# Mutating a minibinder against the RAC-gamma kinase PH domain

The target is the PH domain of human RAC-gamma serine/threonine-protein kinase.

Target sequence: TIVKEGWVQKRGEYIKNWRPRYFLLKTDGSFIGYKEKPQDVDLPYPLNNFSVAKCQLMKTERPKPNTFIIRCLQWTTVIERTFHVDTPEEREEWTEAIQAVAD

Starting binder: SPSPARVLELMDRAVRVARSPDEATKKARLVEILRQISQGEDAEAERIIRSPERYTPSQILAVIVPVAQRLVAADPAARRELELYEDILYP

A model of the two together, with the target as the first chain:
């Protein structure tokens, strides 16, 4: 079941600029990112698929305003992903939803 | 200008270099790919080629992609294939 969905700006892993991605947050903790908004019958191939379970959320105004960072420990590896949105209200909506699922 | 097929070949190489653990040679290999794809016809590419110490591999890749996009813009099949390389570089 989808808890929240929408467009965010995600920082790339090899080319570290900002790219729009459509993300789905599901009740099971899946945080799945797509290049285009998926349709009910046609799911595009996801570019990102990871769990926010037991993650740390951090908020910062650098390098962009309204940035949030998800940090997860998977086995011995720390995984960090960085996003920004247009308004502080949107950031709060995302971080609150992610924190609720992560707990 | 390189053909669309050559552009795709160079992009495949760029992706392989980007994913390589060999950090010591990564920048030099990306600069060479940028040289081959731009062929002296992109001002930003020339700035990187003349002073590569001032740029990171990420910054060089960020110039390679738009150059490739322009070169295949008129070839829809090549454009679709280029998008697969872009998806690997911008996860």
């Amino acid at each position: 079941t989808i808890v929240k969905e929408g467009w965010v700006q995600k920082r790339g892993e090899y080319i570290k600029n900002w790219r729009p991605r459509y993300f789905l947050l599901k009740t099971d903790g899946s945080f799945i990112g797509y290049k285009e908004k998926p349709q009910d019958v046609d799911l595009p191939y996801p570019l990102n698929n990871f769990s926010v379970a037991k993650c740390q959320l951090m908020k910062t105004e650098r390098p962009k305003p309204n940035t949030f960072i998800i940090r997860c420990l998977q086995w011995t590896t720390v995984i960090e992903r960085t996003f920004h949105v247009d308004t502080p209200e949107e950031r709060e909506e995302w971080t609150e939803a992610i924190q609720a699922v992560a707990d | 200008s390189p053909s669309p097929a050559r552009v795709l070949e160079l992009m495949d190489r760029a992706v392989r270099v980007a994913r390589s653990p060999d950090e010591a040679t990564k920048k030099a290999r990306l600069v060479e790919i940028l040289r081959q794809i731009s062929q002296g016809e992109d001002a930003e590419a020339e700035r990187i080629i003349r002073s590569p110490e001032r740029y990171t591999p990420s910054q060089i890749l960020a110039v390679i992609v738009p150059v490739a996009q322009r070169l295949v813009a008129a070839d829809p099949a090549a454009r679709r294939e280029l998008e697969l390389y872009e998806d690997i570089l911008y996860p």

All structures and binding outcomes here are computed predictions, and none has been measured.

## 1. Q69R/L84K/P91R

The binder's terminal Pro91 rests against target Glu13 and Tyr14, its backbone hydrogen-bonding to Lys10. Binder Gln69 and Leu84 make no steady contact. The mutant is predicted to engage the target far more tightly than the starting binder and becomes the working design.

Arg91 keeps the Lys10 bond and adds hydrogen bonds to target Asn48 and the Leu47 backbone. This anchoring may outweigh repulsion between binder Arg69 and target Arg19, though no mutation is tested alone.

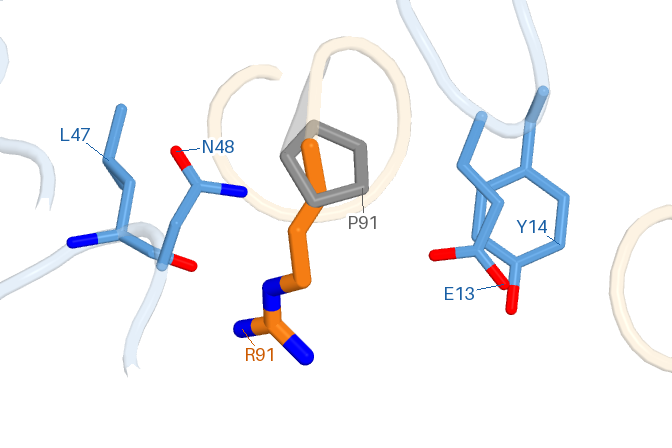
P91R (old side chain gray, new orange) with target Glu13, Tyr14, Leu47 and Asn48 (blue). In every panel, a dashed line is a polar contact in that particular model; the text follows the consensus of the predictions, so the two can differ.

## 2. A14V/R19E/Q39G/A77E

Of these binder residues, only Arg19 touches the target, at Tyr14. With the mutations in place, predicted engagement is slightly better, and all four are carried forward. Glu19 still meets Tyr14, so contacts leave the gain unexplained.

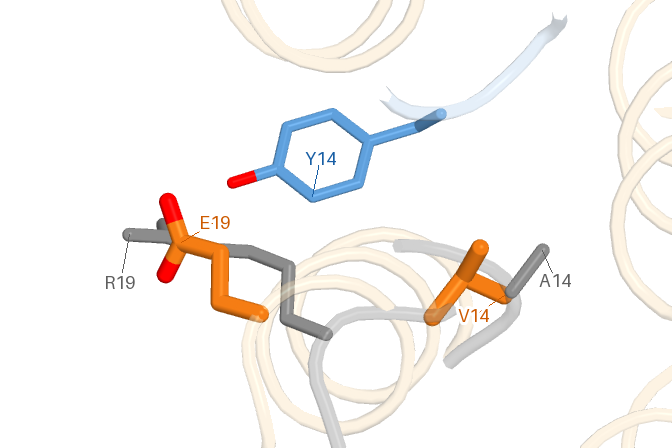
R19E and A14V with target Tyr14.

## 3. E53R/P57I/Y85S

None of the original residues contacts the target steadily. Binding is expected to stay about level, and the working design stands. The replacements also lack contacts, which may explain the tolerance.

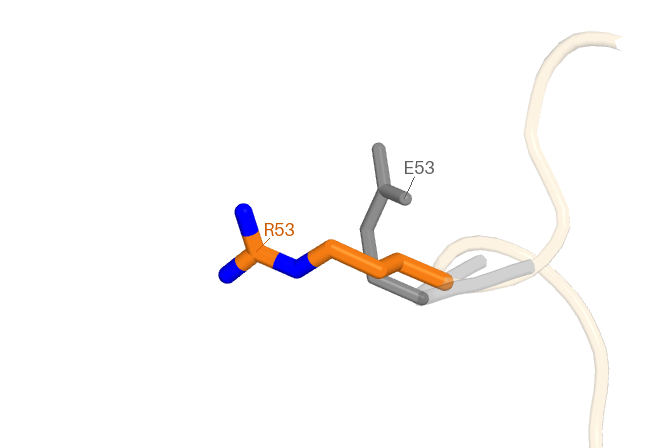
The binder's E53R site.

## 4. L61M/D87F/R91W

Binder Leu61 lies against target Tyr14 and Ile15. Binder Asp87 forms a salt bridge with target Lys35 and touches Leu47, while binder Arg91 bonds to target Lys10, Leu47 and Asn48. The modelled hold loosens greatly, and the mutant is dropped.

No reliable binding arrangement emerges. Two new aromatic groups may crowd the binder's C-terminal region.

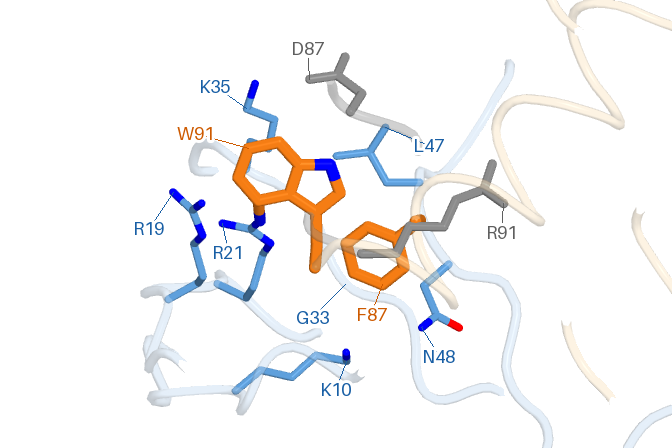
R91W and D87F with target Lys10, Lys35, Leu47 and Asn48.

## 5. L61W/Y90S/R91F

Leu61 and Arg91 change again, alongside binder Tyr90, which touches target Ile15 and Arg19 and bonds through its backbone to Arg21. With these mutations present, the hold is predicted to loosen sharply, so none is kept.

The binder's placement becomes uncertain. Losing the Tyr90 ring while adding rings elsewhere plausibly spoils the fit.

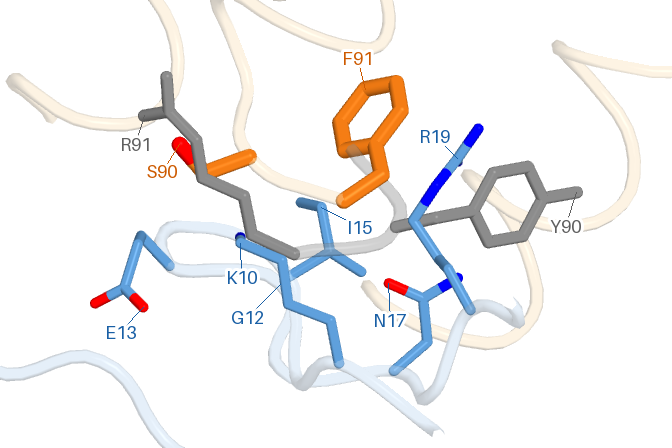
R91F and Y90S near target Lys10, Ile15 and Arg19, with the old binder overlaid on the new pose.

## 6. V15I/P52Y/R91D

Here only binder Arg91 has target partners: Lys10, Leu47 and Asn48. The mutant is predicted to bind far less tightly than the working design and is discarded.

Asp91 bonds to target Lys10, Asn48 and the Glu13 backbone but loses Leu47, while the other replacements make no contact. An acidic side chain near Glu13 may be unfavorable despite those hydrogen bonds.

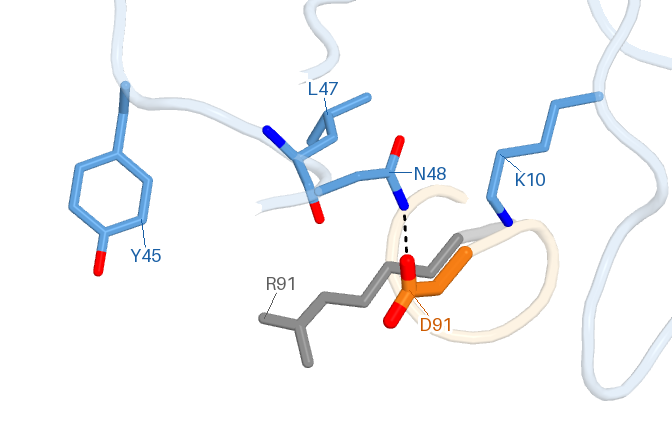
R91D with target Lys10, Tyr45, Leu47 and Asn48.

## 7. E19R/T56S/Y85S

Binder Glu19 touches target Tyr14, while the other two residues have no steady partner. The target is predicted to be engaged about as well as by the working design, which stays. Restored Arg19 adds a hydrogen bond to Tyr14, yet either charge seems acceptable here.

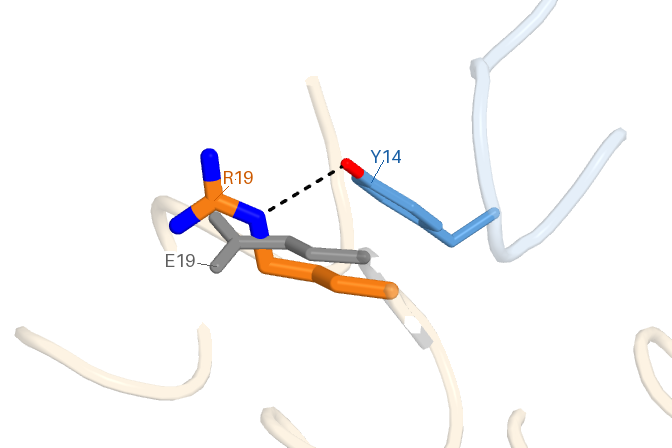
E19R with target Tyr14.

## 8. A43P/R80K/E83Q

Binder Glu83 grazes target Lys35, the trio's only contact. Binding is expected to increase slightly, making this the working design.

None of the new residues touches the target steadily. Binder Tyr90 gains a backbone hydrogen bond to target Arg19, and binder Asp87 loses its salt bridge. The source of the gain is unclear.

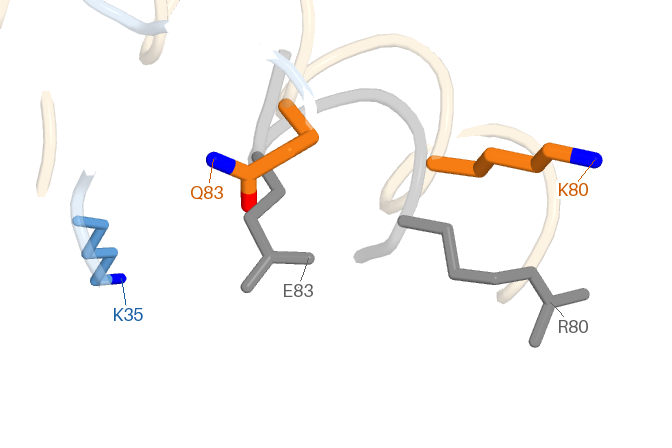
E83Q and R80K with target Lys35.

## 9. G39Q/L61Q/Q83E

Only binder Leu61 contacts the target, at Tyr14 and Ile15. The computed hold loosens, and the mutant is set aside.

Gln61 retains only Ile15, and binder Ala18 and Glu19 also lose Tyr14, although other contacts form, including the Asp87 salt bridge. A polar amide probably suits this hydrophobic pair less well than leucine.

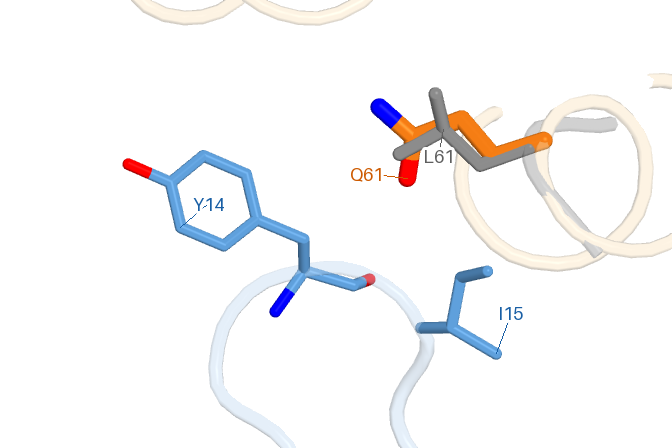
L61Q with target Tyr14 and Ile15.

## 10. A5I/D12S/E19R/R91Q

Binder Glu19 meets target Tyr14, binder Arg91 now bonds only to target Lys10, and the others lack contacts. With these mutations present, the predicted hold stays about level, leaving the working design unchanged.

Binder Arg19 keeps the Tyr14 contact, and Gln91 bonds to target Lys10, Leu47 and Asn48. A positive side chain at position 91 thus appears unnecessary.

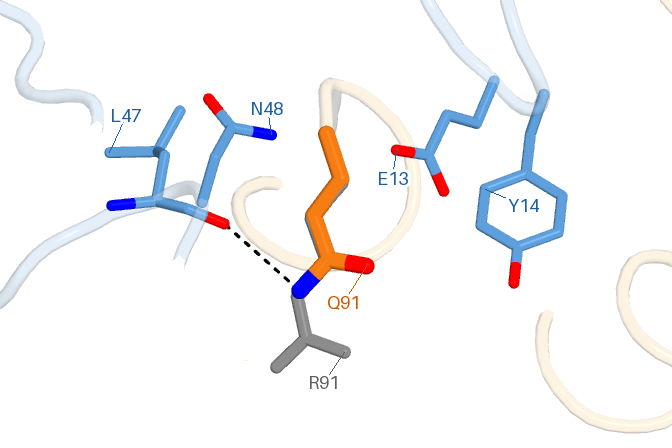
R91Q with target Glu13, Tyr14, Leu47 and Asn48.

## 11. A62I/L89M/Y90W

All three binder residues meet target Ile15: Ala62 lightly, Leu89 through a backbone-to-backbone hydrogen bond, and Tyr90 by packing. The mutant is predicted to engage less tightly and is not kept.

Ile62 and Trp90 both press against Ile15, but Met89 lacks the backbone bond, and binder Leu61 loses target Tyr14. Added bulk may displace the target loop, costing more than the new packing provides.

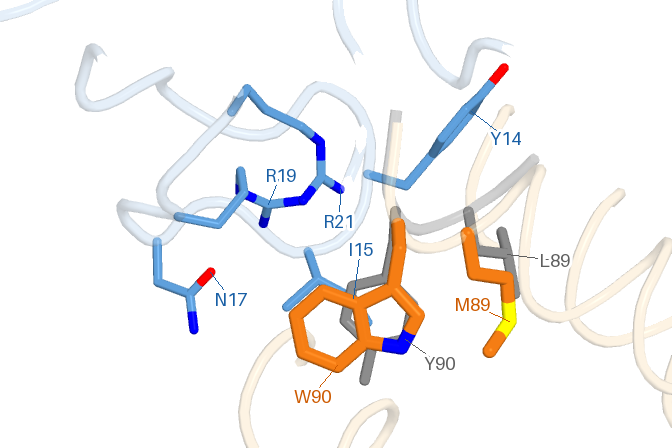
Y90W and L89M with target Tyr14, Ile15, Arg19 and Arg21.

## 12. A18Y/S58Y/D87F

Binder Ala18, Ser58 and Asp87 touch target Tyr14, Lys16 and Leu47 respectively, with Ser58 hydrogen-bonding to the Lys16 backbone. With these mutations in place, modelled engagement is far worse, and the working design stands.

No dependable complex is predicted. A serine so near the target backbone probably leaves little room for a ring, though the other mutations may contribute.

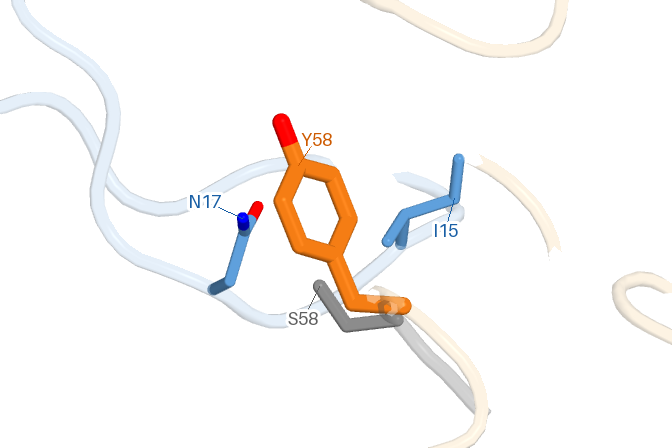
S58Y near target Ile15 and Asn17, with the old binder overlaid on the new pose.

## 13. A18V/A62V/I88V

Binder Ala18 rests on target Tyr14, while binder Ala62 and Ile88 graze target Ile15 and Tyr14 respectively. Binding is expected to stay roughly level, so the mutant is not adopted. The valines preserve those contacts, suggesting that modest hydrophobic swaps fit.

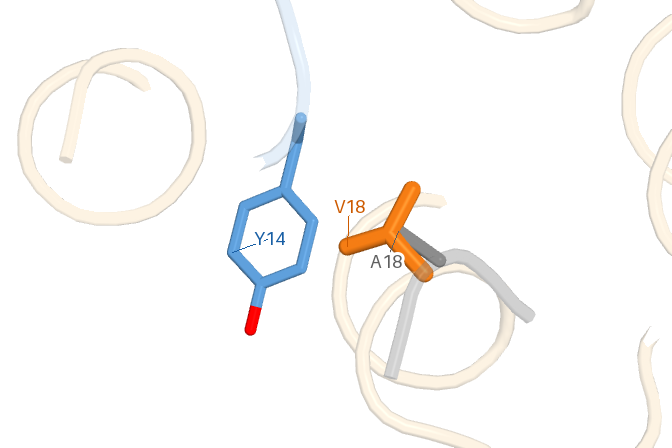
A18V with target Tyr14.

## 14. A18E/S58L/L89V

Binder Ala18 touches target Tyr14, while binder Ser58 and Leu89 bond to the target backbone at Lys16 and Ile15. The predicted hold loosens greatly, and the mutant is dropped.

The binder cannot be placed reliably. Leucine lacks serine's hydroxyl, a plausible cause, but the other mutations could also matter.

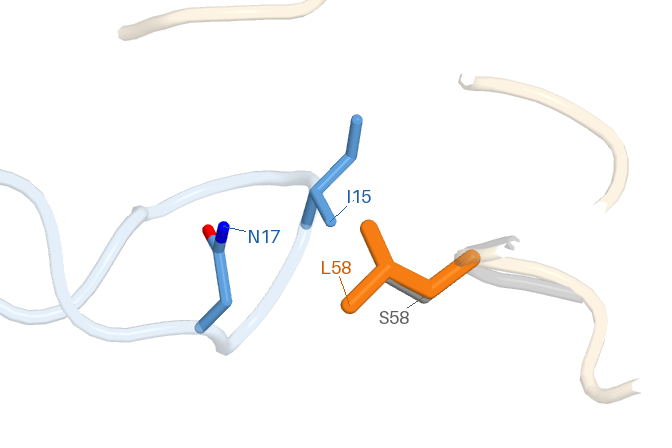
S58L near target Ile15 and Asn17, with the old binder overlaid on the new pose.

## 15. D12S/R13E/P21R/T25N

These binder residues have no steady target partners. With the mutations present, the modelled hold probably loosens, so the working design remains. The replacements make no contacts either, and small shifts elsewhere offer no clear explanation.

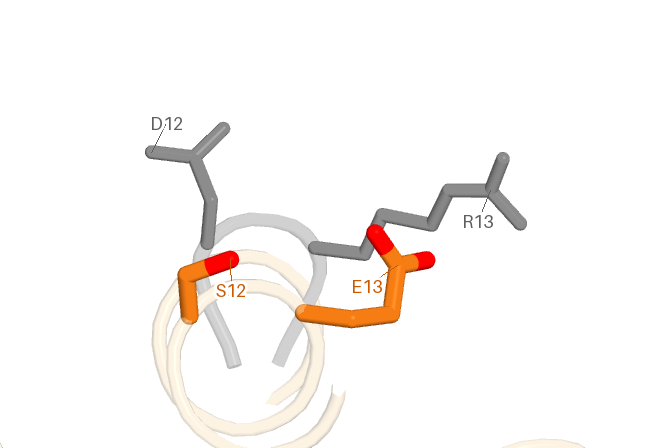
The binder's D12S and R13E sites.

## 16. E19N/S58W/L89A/Y90V

All four binder residues contact the target's Tyr14–Lys16 stretch, and Tyr90 also bonds to target Arg19 and Arg21. The mutant is predicted to engage far less tightly and is discarded.

Its position on the target is unresolved. Crowding at binder position 58 and lost packing at 90 could both contribute.

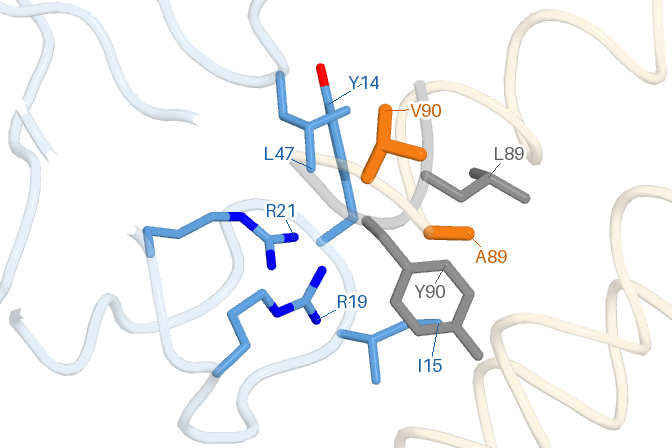
Y90V and L89A with target Tyr14, Ile15, Arg19 and Arg21.

## 17. V17I/A28E/T56S/V67L

None of these binder residues touches the target consistently. Predicted engagement roughly matches the working design, which is retained. The new residues likewise stay off the interface, a likely reason so little changes.

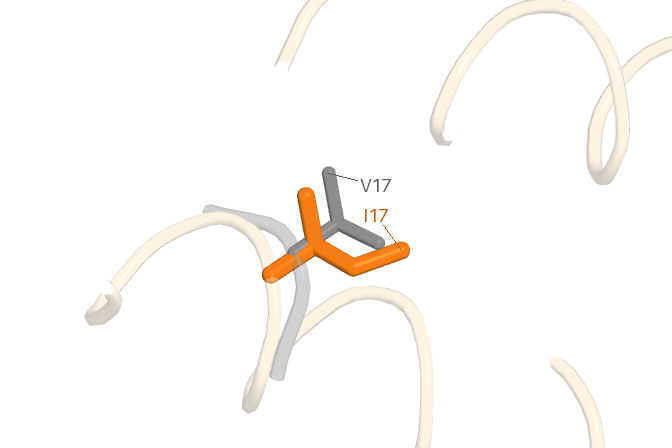
The binder's V17I site.

## 18. E9Q/R70Q/E77R

These charged binder residues lack steady target contacts. Binding is expected to stay about level, and the mutant is not adopted. The replacements find no partners, suggesting that charge matters little at these sites.

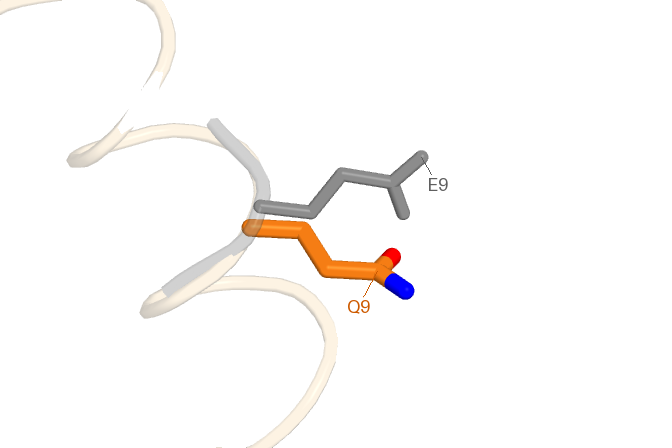
The binder's E9Q site.

## What the predictions favor

The best design is mutant 8, which also carries the mutations of mutants 1 and 2. It is predicted to bind far better than the starting binder, with moderate confidence in the modelled interface.

Final binder: SPSPARVLELMDRVVRVAESPDEATKKARLVEILRQISGGEDPEAERIIRSPERYTPSQILAVIVPVARRLVAADPEARKELQKYEDILYR

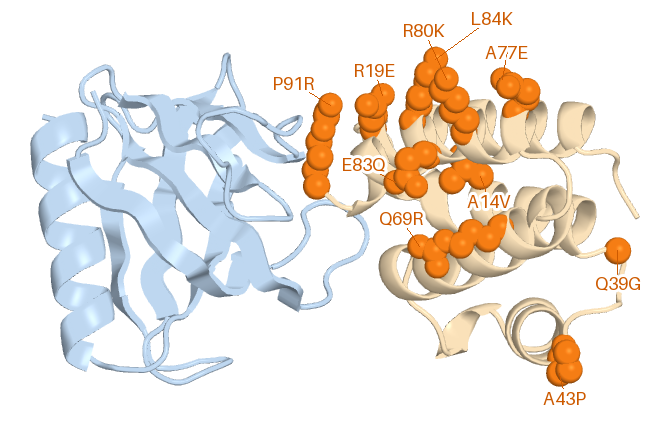
The final complex, with the target pale blue, the binder pale orange and side chains that differ from the start as orange spheres.

The predictions favor a close fit around the target's Tyr14–Lys16 loop. On the binder, that means hydrophobic leucine at 61, alanine or valine at 18, and small, hydrogen-bonding serine at 58. Position 19 accepts glutamate or arginine.

The binder's C-terminal residues supply the remaining contacts, many through their backbone. Leu89 pairs with target Ile15, and binder Tyr90 packs against that residue while bonding to target Arg19 and Arg21. Binder position 91 bonds to target Lys10 and suits a long polar side chain, either arginine or glutamine. Binder Asp87 touches target Leu47, and its salt bridge appears dispensable.

The predictions argue against bulk at binder position 58, glutamine at 61, aromatics at 87 or 91, aspartate at 91, and replacing Leu89 or Tyr90. Each warning is an inference from mutants carrying several changes at once.